Client: A greasy leucine stands out amid the charged residues of a helix in my target, N-alpha-acetyltransferase 20 from Euteleostomi. I have an 81-residue minibinder for that site.

The target sequence is: MGYIMGKAEGSVAREEWHGHVTALSVAPEFRRLGLAAKLMELLEEISERKGGFFVDLFVRVSNQVAVNMYKQLGYSVYRTVLEYYSASNGEPDEDAYDMRKALSRDTEKKSIIPLPHPVRPEDIESQLQTFLFILCMNS

The starting binder is: DNIRIYNLRLELPEEKMTPIMNITITFENGKPKSIKVKPELIPYKKVSKKEKKEGYEEMMDIARLTLRKLFGIENYPIEIQ

Backbone model:
């Protein structure tokens, strides 16, 4: 059927409080019903109600289908994270895009201004007011 | 003729407690037949009666939001379990 998992993280004082999509999955027979968009909108609205400044997610740079889908949903690339995804033996690790969508609390849209340089995974510091949002749907 | 049942589980951990909602939506021939919500609050720090009440109210608000966003359902009676 479909599910989305997310969490909230970051610092309210630094305007870094945000929702983060950790997983999104929609069965093929339900994709034309727009379920992925609806699940993302639900997470975004919950993040709004919790006072978030933006929603973000990581995606493999090679996954252009997903990248284009997130762009259609209003997300943009904020930064590239070098070698975020581990690869099999003999293959190089794969970079991730960190994609963001600003929420209404970020009135000047400062949270989505792209960084000028890629970052390393160890330079991504996540801190630490977290909660987990999980929705699982079965029919 | 056509019965469809959707089971949704939402978990929204917070500082002092974790709200959990199990939502069961039954459709018959494309129309809502029943909506049942089982809300739970799992505290792991001291939580006042006022905080619990506000937690349950927030859970029901989020349940209604979920029904509207995913299914387009508004103002349908909810059976709280």
């Amino acid at each position: 059927m479909g599910y989305i998992m997310g969490k909230a993280e970051g610092s309210v004082a630094r305007e870094e409080w945000h929702g983060h999509v950790t997983a999104l999955s929609v069965a093929p027979e339900f994709r034309r019903l727009g379920l992925a968009a609806k699940l993302m909108e639900l997470l975004e609205e919950i993040s709004e109600r919790k006072g978030g400044f933006f929603v973000d997610l990581f995606v493999r740079v090679s996954n252009q289908v997903a990248v284009n889908m997130y762009k259609q949903l209003g997300y943009s690339v904020y930064r590239t994270v070098l070698e975020y995804y581990s690869a099999s033996n003999g293959e190089p690790d794969e970079d991730a895009y960190d994609m963001r969508k600003a929420l209404s609390r970020d009135t000047e849209k400062k949270s989505i201004i792209p960084l000028p340089h890629p970052v390393r995974p160890e330079d991504i510091e996540s801190q630490l007011q977290t909660f987990l949002f999980i929705l699982c749907m079965n029919s | 003729d056509n019965i469809r049942i959707y089971n949704l589980r939402l978990e929204l951990p917070e500082e002092k407690m974790t709200p959990i909602m199990n939502i069961t939506i039954t459709f018959e021939n494309g129309k809502p037949k029943s909506i049942k919500v089982k809300p739970e609050l799992i505290p792991y720090k001291k939580v006042s009666k006022k905080e619990k009440k506000e937690g349950y109210e927030e859970m029901m608000d989020i349940a209604r939001l979920t029904l509207r966003k995913l299914f387009g359902i508004e103002n349908y009676p909810i059976e709280i379990q």

How do they meet?

Consultant: That leucine is target L42, and binder helix residues L65, T66 and L70 rest against it. The binder's first strand pairs with a target strand, with backbone hydrogen bonds from binder N7, R9 and E11 to target N138, C136 and I134. Binder L8, L10 and L12 meet that strand's hydrophobic side chains, while binder E14 and E58 form salt bridges with target K50.

All structures and outcomes here are computed rather than measured, reflecting how a predictive model rates each variant's interface. Each variant is built on the best design so far and compared with it.

Client: What does P19K/K69I do?

Consultant: Predicted affinity rises, and both changes carry forward. Binder K69 only grazes target K38, E41 and E45, whereas I69 settles against K38, E41 and L42, although binder L70 loses L42. Binder K19 newly approaches target K50, a like charge. The isoleucine's nonpolar packing seems the likelier cause, but neither change is isolated.

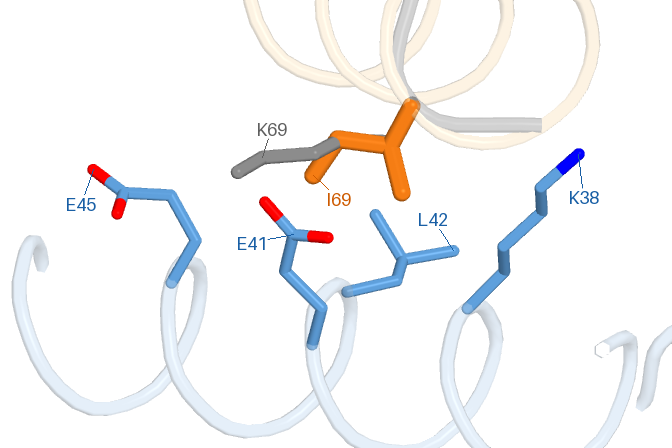
K69I beside target K38, E41, L42 and E45, with the old side chain gray, the new one orange and target residues blue. Only one of the repeated predictions is pictured each time, with dashes for its possible hydrogen bonds; some don't hold up in repeat predictions, and the text doesn't count them.

Client: How about I3K/R4K/R68K/I69K?

Consultant: The calculation disfavors it, so it is dropped. Binder position 69 returns to glancing contacts and gives up target L42, which plausibly outweighs any relief from moving the charge at 68 away from target R49. Neither new lysine at 3 or 4 holds a contact.

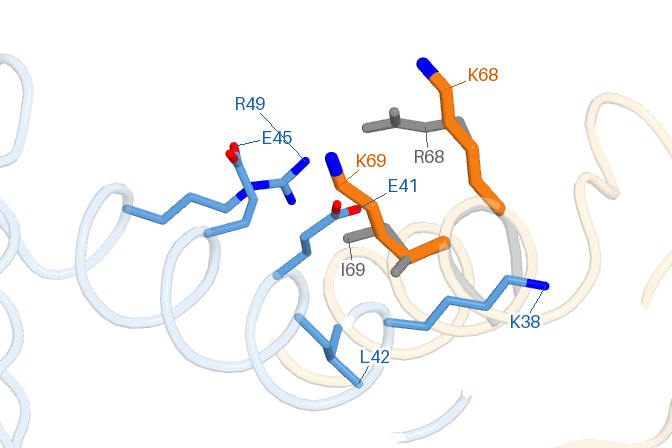
I69K and R68K with target K38, E41, L42, E45 and R49.

Client: And E58D?

Consultant: The predicted effect is neutral, and E58 stays. The shorter aspartate still makes the salt bridge to target K50, so either acid appears to reach.

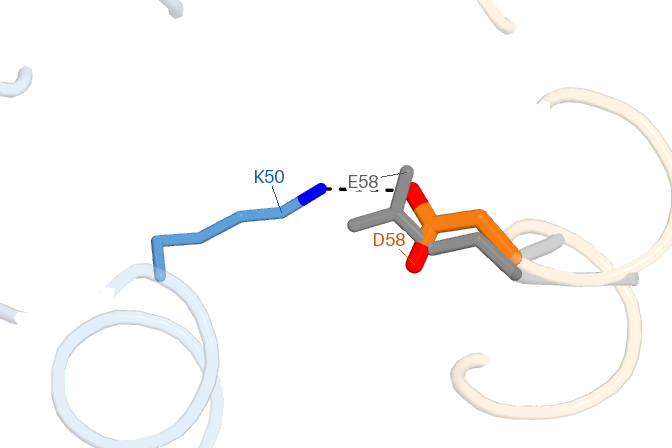
E58D next to target K50.

Client: What comes of R9W/P13Y/E14L/D61Q?

Consultant: It is about level by the score and is not kept. Binder W9 and Y13 make backbone hydrogen bonds to target C136 and L132, and the tyrosine lies against L132 and I134. Binder L14 retains target F131 but loses the K50 salt bridge, and Q61 loses a faint contact with target R49. Gains and losses may cancel.

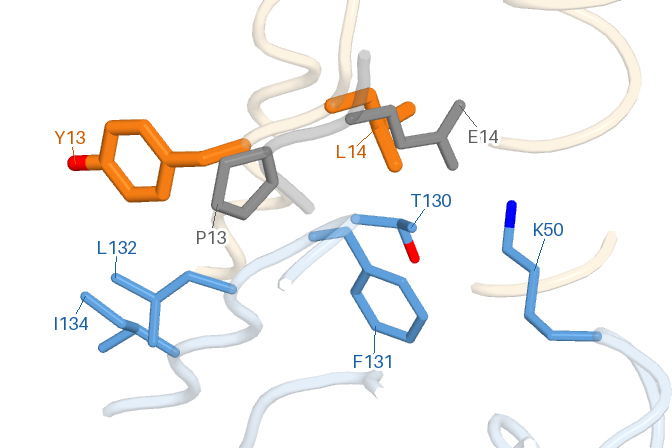
P13Y and E14L among target K50, T130, F131, L132 and I134.

Client: What about L10P?

Consultant: It is predicted to destabilize the complex, so L10 stays. The leucine rests on target F133; with proline, the binder sits differently and this position merely brushes target Q129, T130 and F131. Proline lacks an amide hydrogen and restricts the backbone, so it probably disrupts the strand pairing.

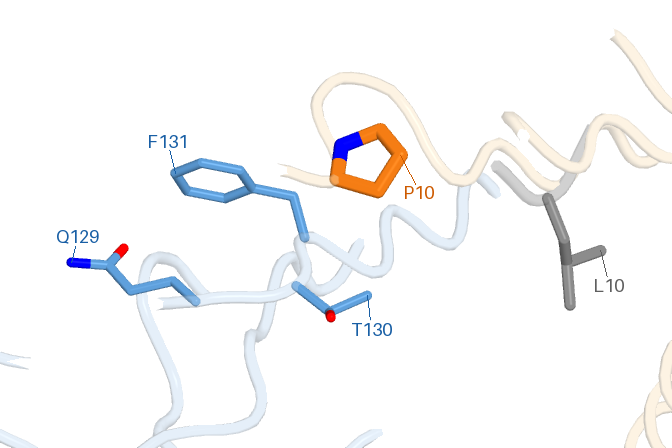
L10P near target Q129, T130 and F131, with the old binder laid onto the new pose.

Client: How does T66I/F71D fare?

Consultant: Predicted affinity falls sharply, and both are discarded. Binder I66 meets target L42 just as threonine does. However, D71 loses the phenylalanine's light contact with target M137, and binder L70 leaves target K38. A charge at this hydrophobic position may unsettle the helix's packing, though the two changes are not separated.

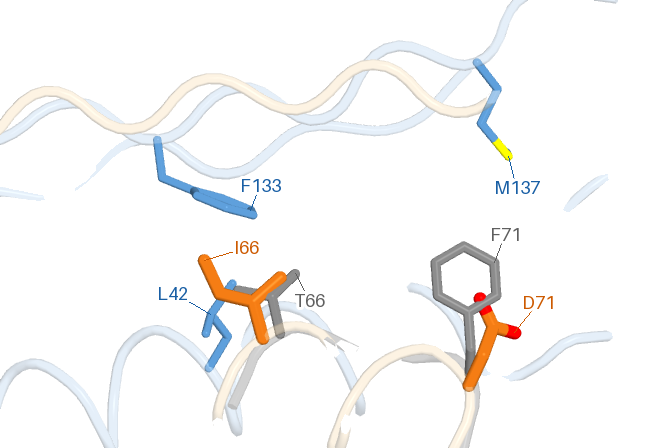
T66I and F71D with target L42, F133 and M137.

Client: And I5Y/E14W/L65F/I69Q?

Consultant: The predicted effect is strongly negative, so none is kept. Binder F65 holds target L42 and E45 but loses R49, and Q69 swaps the isoleucine's packing for a hydrogen bond to target E41. Binder W14 lies against target K50 and T130 without a salt bridge, while Y5 leans on target S139. Poorer coverage of the target helix is one possible cause.

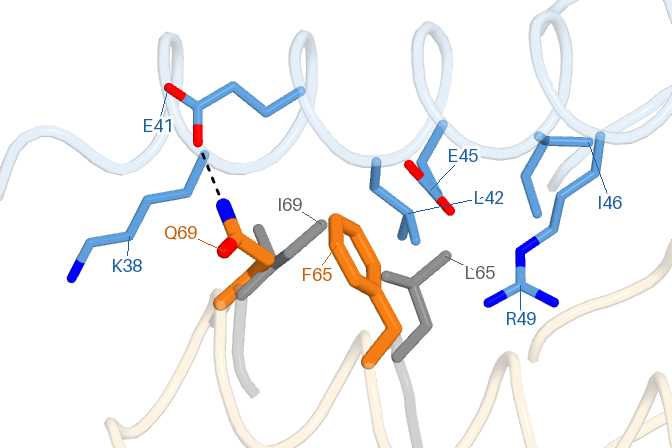
L65F and I69Q facing target K38, E41, L42, E45, I46 and R49.

Client: What happens with R9S/T66M?

Consultant: Predicted affinity holds about steady, and neither carries forward. Binder position 9 only skims the target strand with either side chain, and M66 preserves the contact with target L42.

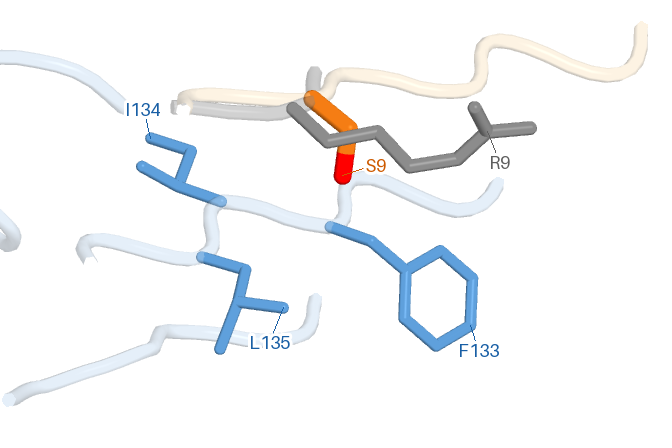
R9S alongside target F133, I134 and L135.

Client: What is the result for L70F?

Consultant: The calculation has no clear preference, so L70 remains. Beyond the leucine's partners, target K38 and L39, the ring reaches L35, L42 and L135. Binder T66 loses L42, however, so the larger group may partly redistribute the packing.

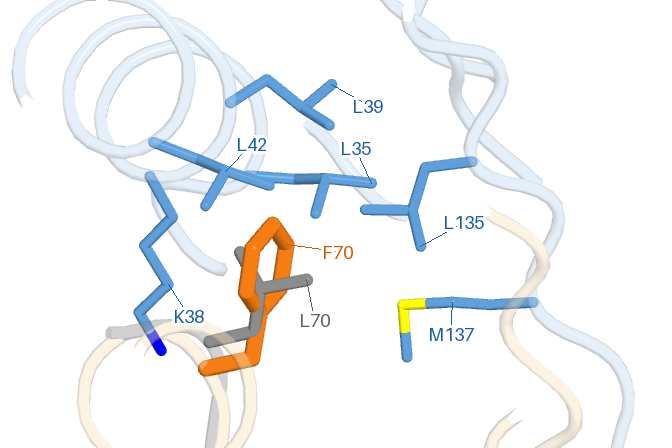
L70F among target L35, K38, L39, L42, L135 and M137.

Client: And L8Y/L70A?

Consultant: That variant is inferior by the score and is set aside. Binder Y8 touches target M137 as well as L135, while A70 trades packing on target K38 and L39 for a backbone hydrogen bond to K38. Elsewhere, binder P13 loses target F131 and gains a backbone bond to L132. Crowding at 8 or lost bulk at 70 could be responsible.

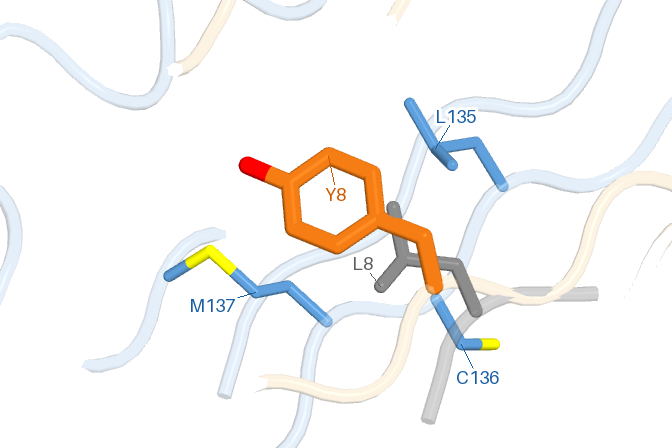
L8Y opposite target L135, C136 and M137.

Client: How about R9F/E11V?

Consultant: The predicted stability of the complex is essentially unchanged, and neither is adopted. Both binder positions touch the target strand only lightly, before and after. Their role seems to be backbone pairing, which many side chains allow.

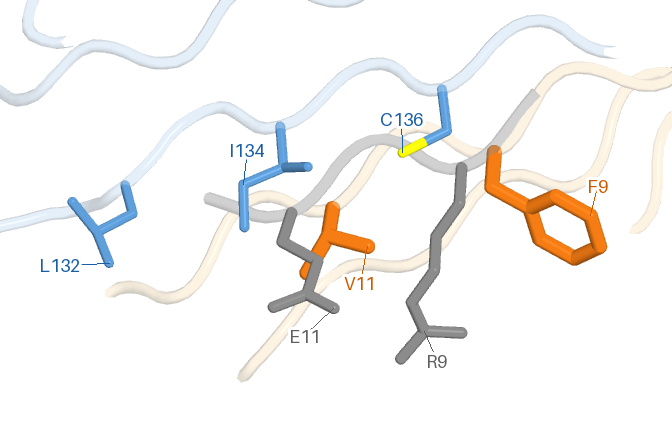
R9F and E11V with target L132, I134 and C136.

Client: What does I5V do?

Consultant: It roughly ties by the score, leaving I5 in place. Either residue just grazes target N138 and S139, at the edge of the interface.

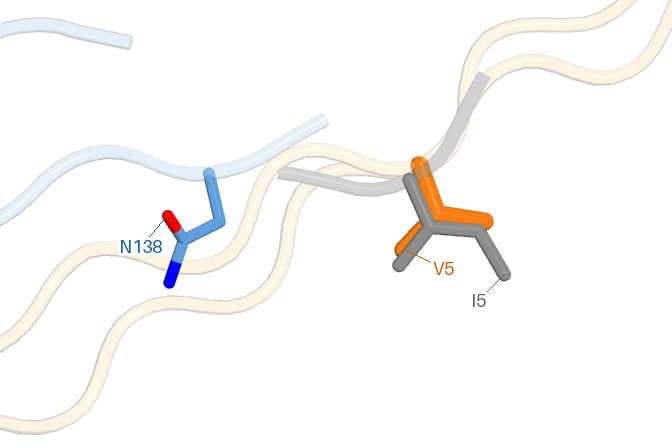
I5V near target N138.

Client: And P13I?

Consultant: This change is favored by the calculation and joins the best design so far. Binder P13 rests on target F131 and L132; I13 keeps the L132 packing and adds a backbone hydrogen bond to it. A branched residue suited to strands plausibly extends the pairing. That bond also appears in earlier combined variants that bring no gain, so it may not be the whole explanation.

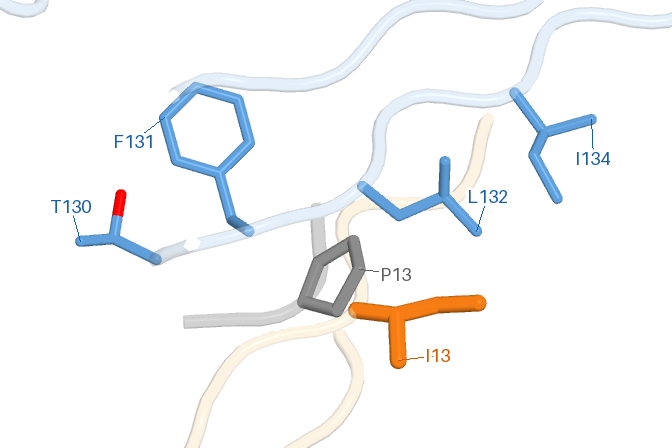
P13I beside target T130, F131, L132 and I134.

Client: What comes of P43I?

Consultant: There is no appreciable predicted effect, so P43 stays. This position in the binder's third strand has no lasting contact with the target in either form.

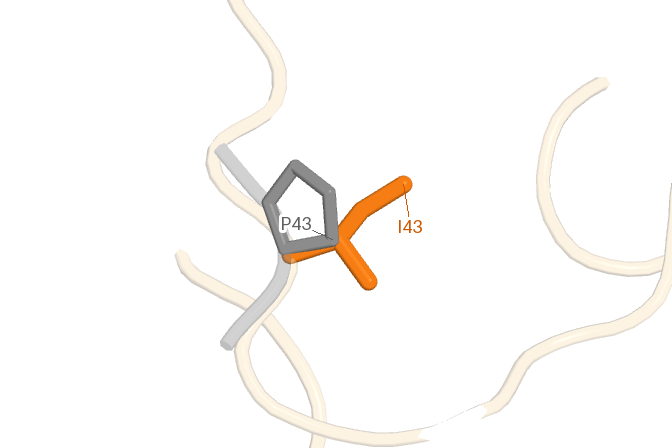
P43I, with no target residue close enough to draw.

Client: How does I25V fare?

Consultant: It is neither favored nor disfavored by the calculation, and is not adopted here. The position lies in the binder's second strand, off the interface. Elsewhere, binder Y6 gains target M137 while binder L70 loses target L39.

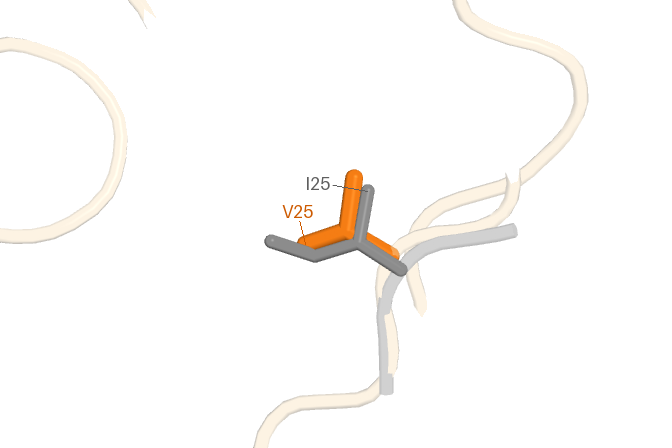
I25V, with no target residue within drawing range.

Client: What about L10F/E11S/I13W/E58D?

Consultant: Predicted affinity is about the same, so none is retained. Binder F10 adds target I46 to F133 and L135, and binder W13 adds target F133 and I134 to L132. The backbone bonds at 11 and 13 persist, as does the salt bridge at 58. The rings seem to be accommodated without a net benefit.

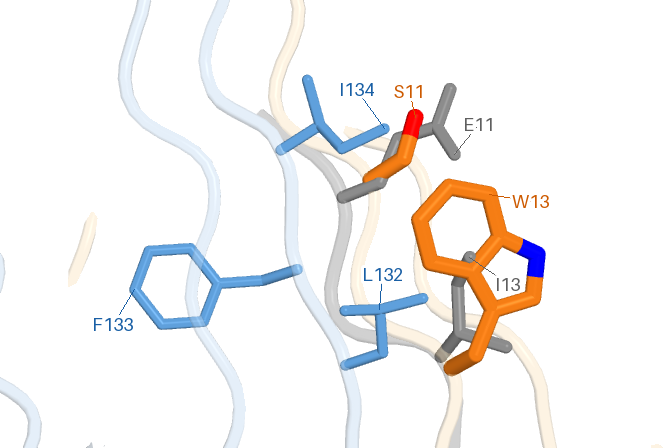
I13W and E11S along target L132, F133 and I134.

Client: And E14K/I25V/V37I/E57D?

Consultant: It is predicted to stabilize the complex, and all four changes carry forward. Binder K14 still rests on target F131, but a like charge near target K50 replaces the salt bridge. The other three positions make no lasting target contact. Binder Y6 gains target M137, L8 gains target L135 and K19 leaves target K50, though L70 loses target L39. Closer strand packing may help, but the contacts do not clearly explain the gain or single out a change.

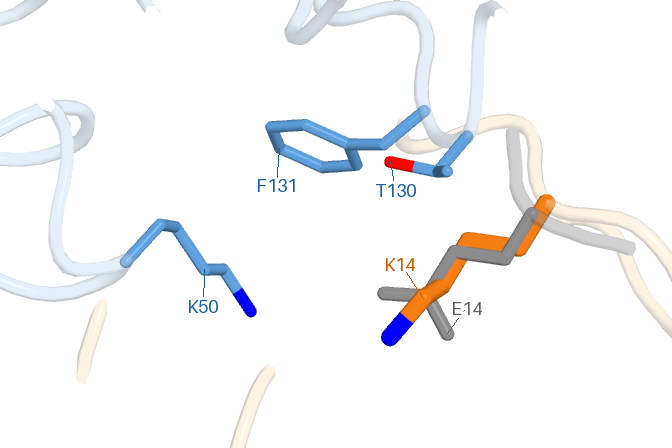
E14K with target K50, T130 and F131.

Client: What happens with L8F?

Consultant: The calculation strongly disfavors it, and L8 stays. The ring meets the same target residues, L135 and M137, yet binder L12 loses target F133 and binder F71 loses M137. Its bulk probably displaces the surrounding packing, which would also fit the decline in the variant containing L8Y.

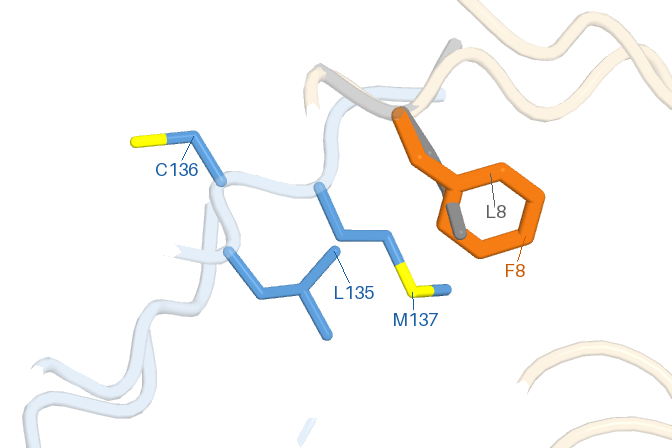
L8F opposite target L135, C136 and M137.

Client: Where does that leave the design?

Consultant: The overall best carries P13I/E14K/P19K/I25V/V37I/E57D/K69I. It is far superior to the start by the score, and its interface is predicted with confidence.

Its sequence is: DNIRIYNLRLELIKEKMTKIMNITVTFENGKPKSIKIKPELIPYKKVSKKEKKEGYDEMMDIARLTLRILFGIENYPIEIQ

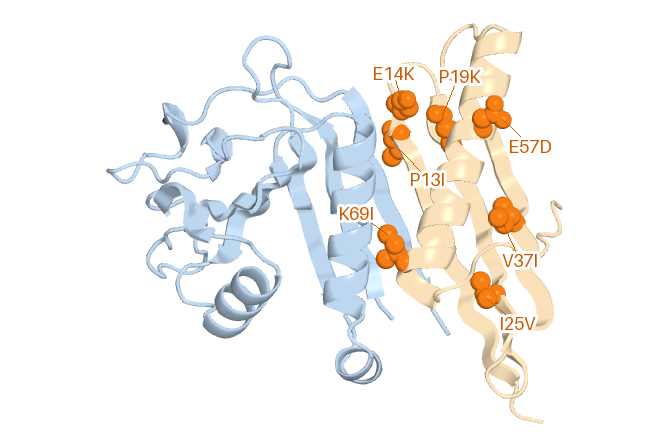
The whole final complex, with the target pale blue, the binder pale orange and side chains that differ from the start as orange spheres.

Client: What does this target want from a binder?

Consultant: The predictions favor a continuous strand, paired through binder positions 7, 9, 11 and 13 with target N138, C136, I134 and L132. Side chains at 9 and 11 can vary, while isoleucine is preferred over proline at 13. Leucines at binder 8, 10 and 12 suit the hydrophobic row of target M137, L135, F133 and F131.

On the helix side, they favor nonpolar cover around target L42 and K38 from binder L65, I69 and L70, with T66 alongside and F71 against target M137, though much of that evidence comes from combined changes. Either acid at binder 58 pairs with target K50, whereas the acid at 14 appears dispensable.

They argue against proline at binder 10 and an aromatic ring at 8 and, less certainly, against lysine or glutamine at 69 and aspartate at 71. Larger side chains that simply touch more of the target bring no dependable gain in predicted affinity.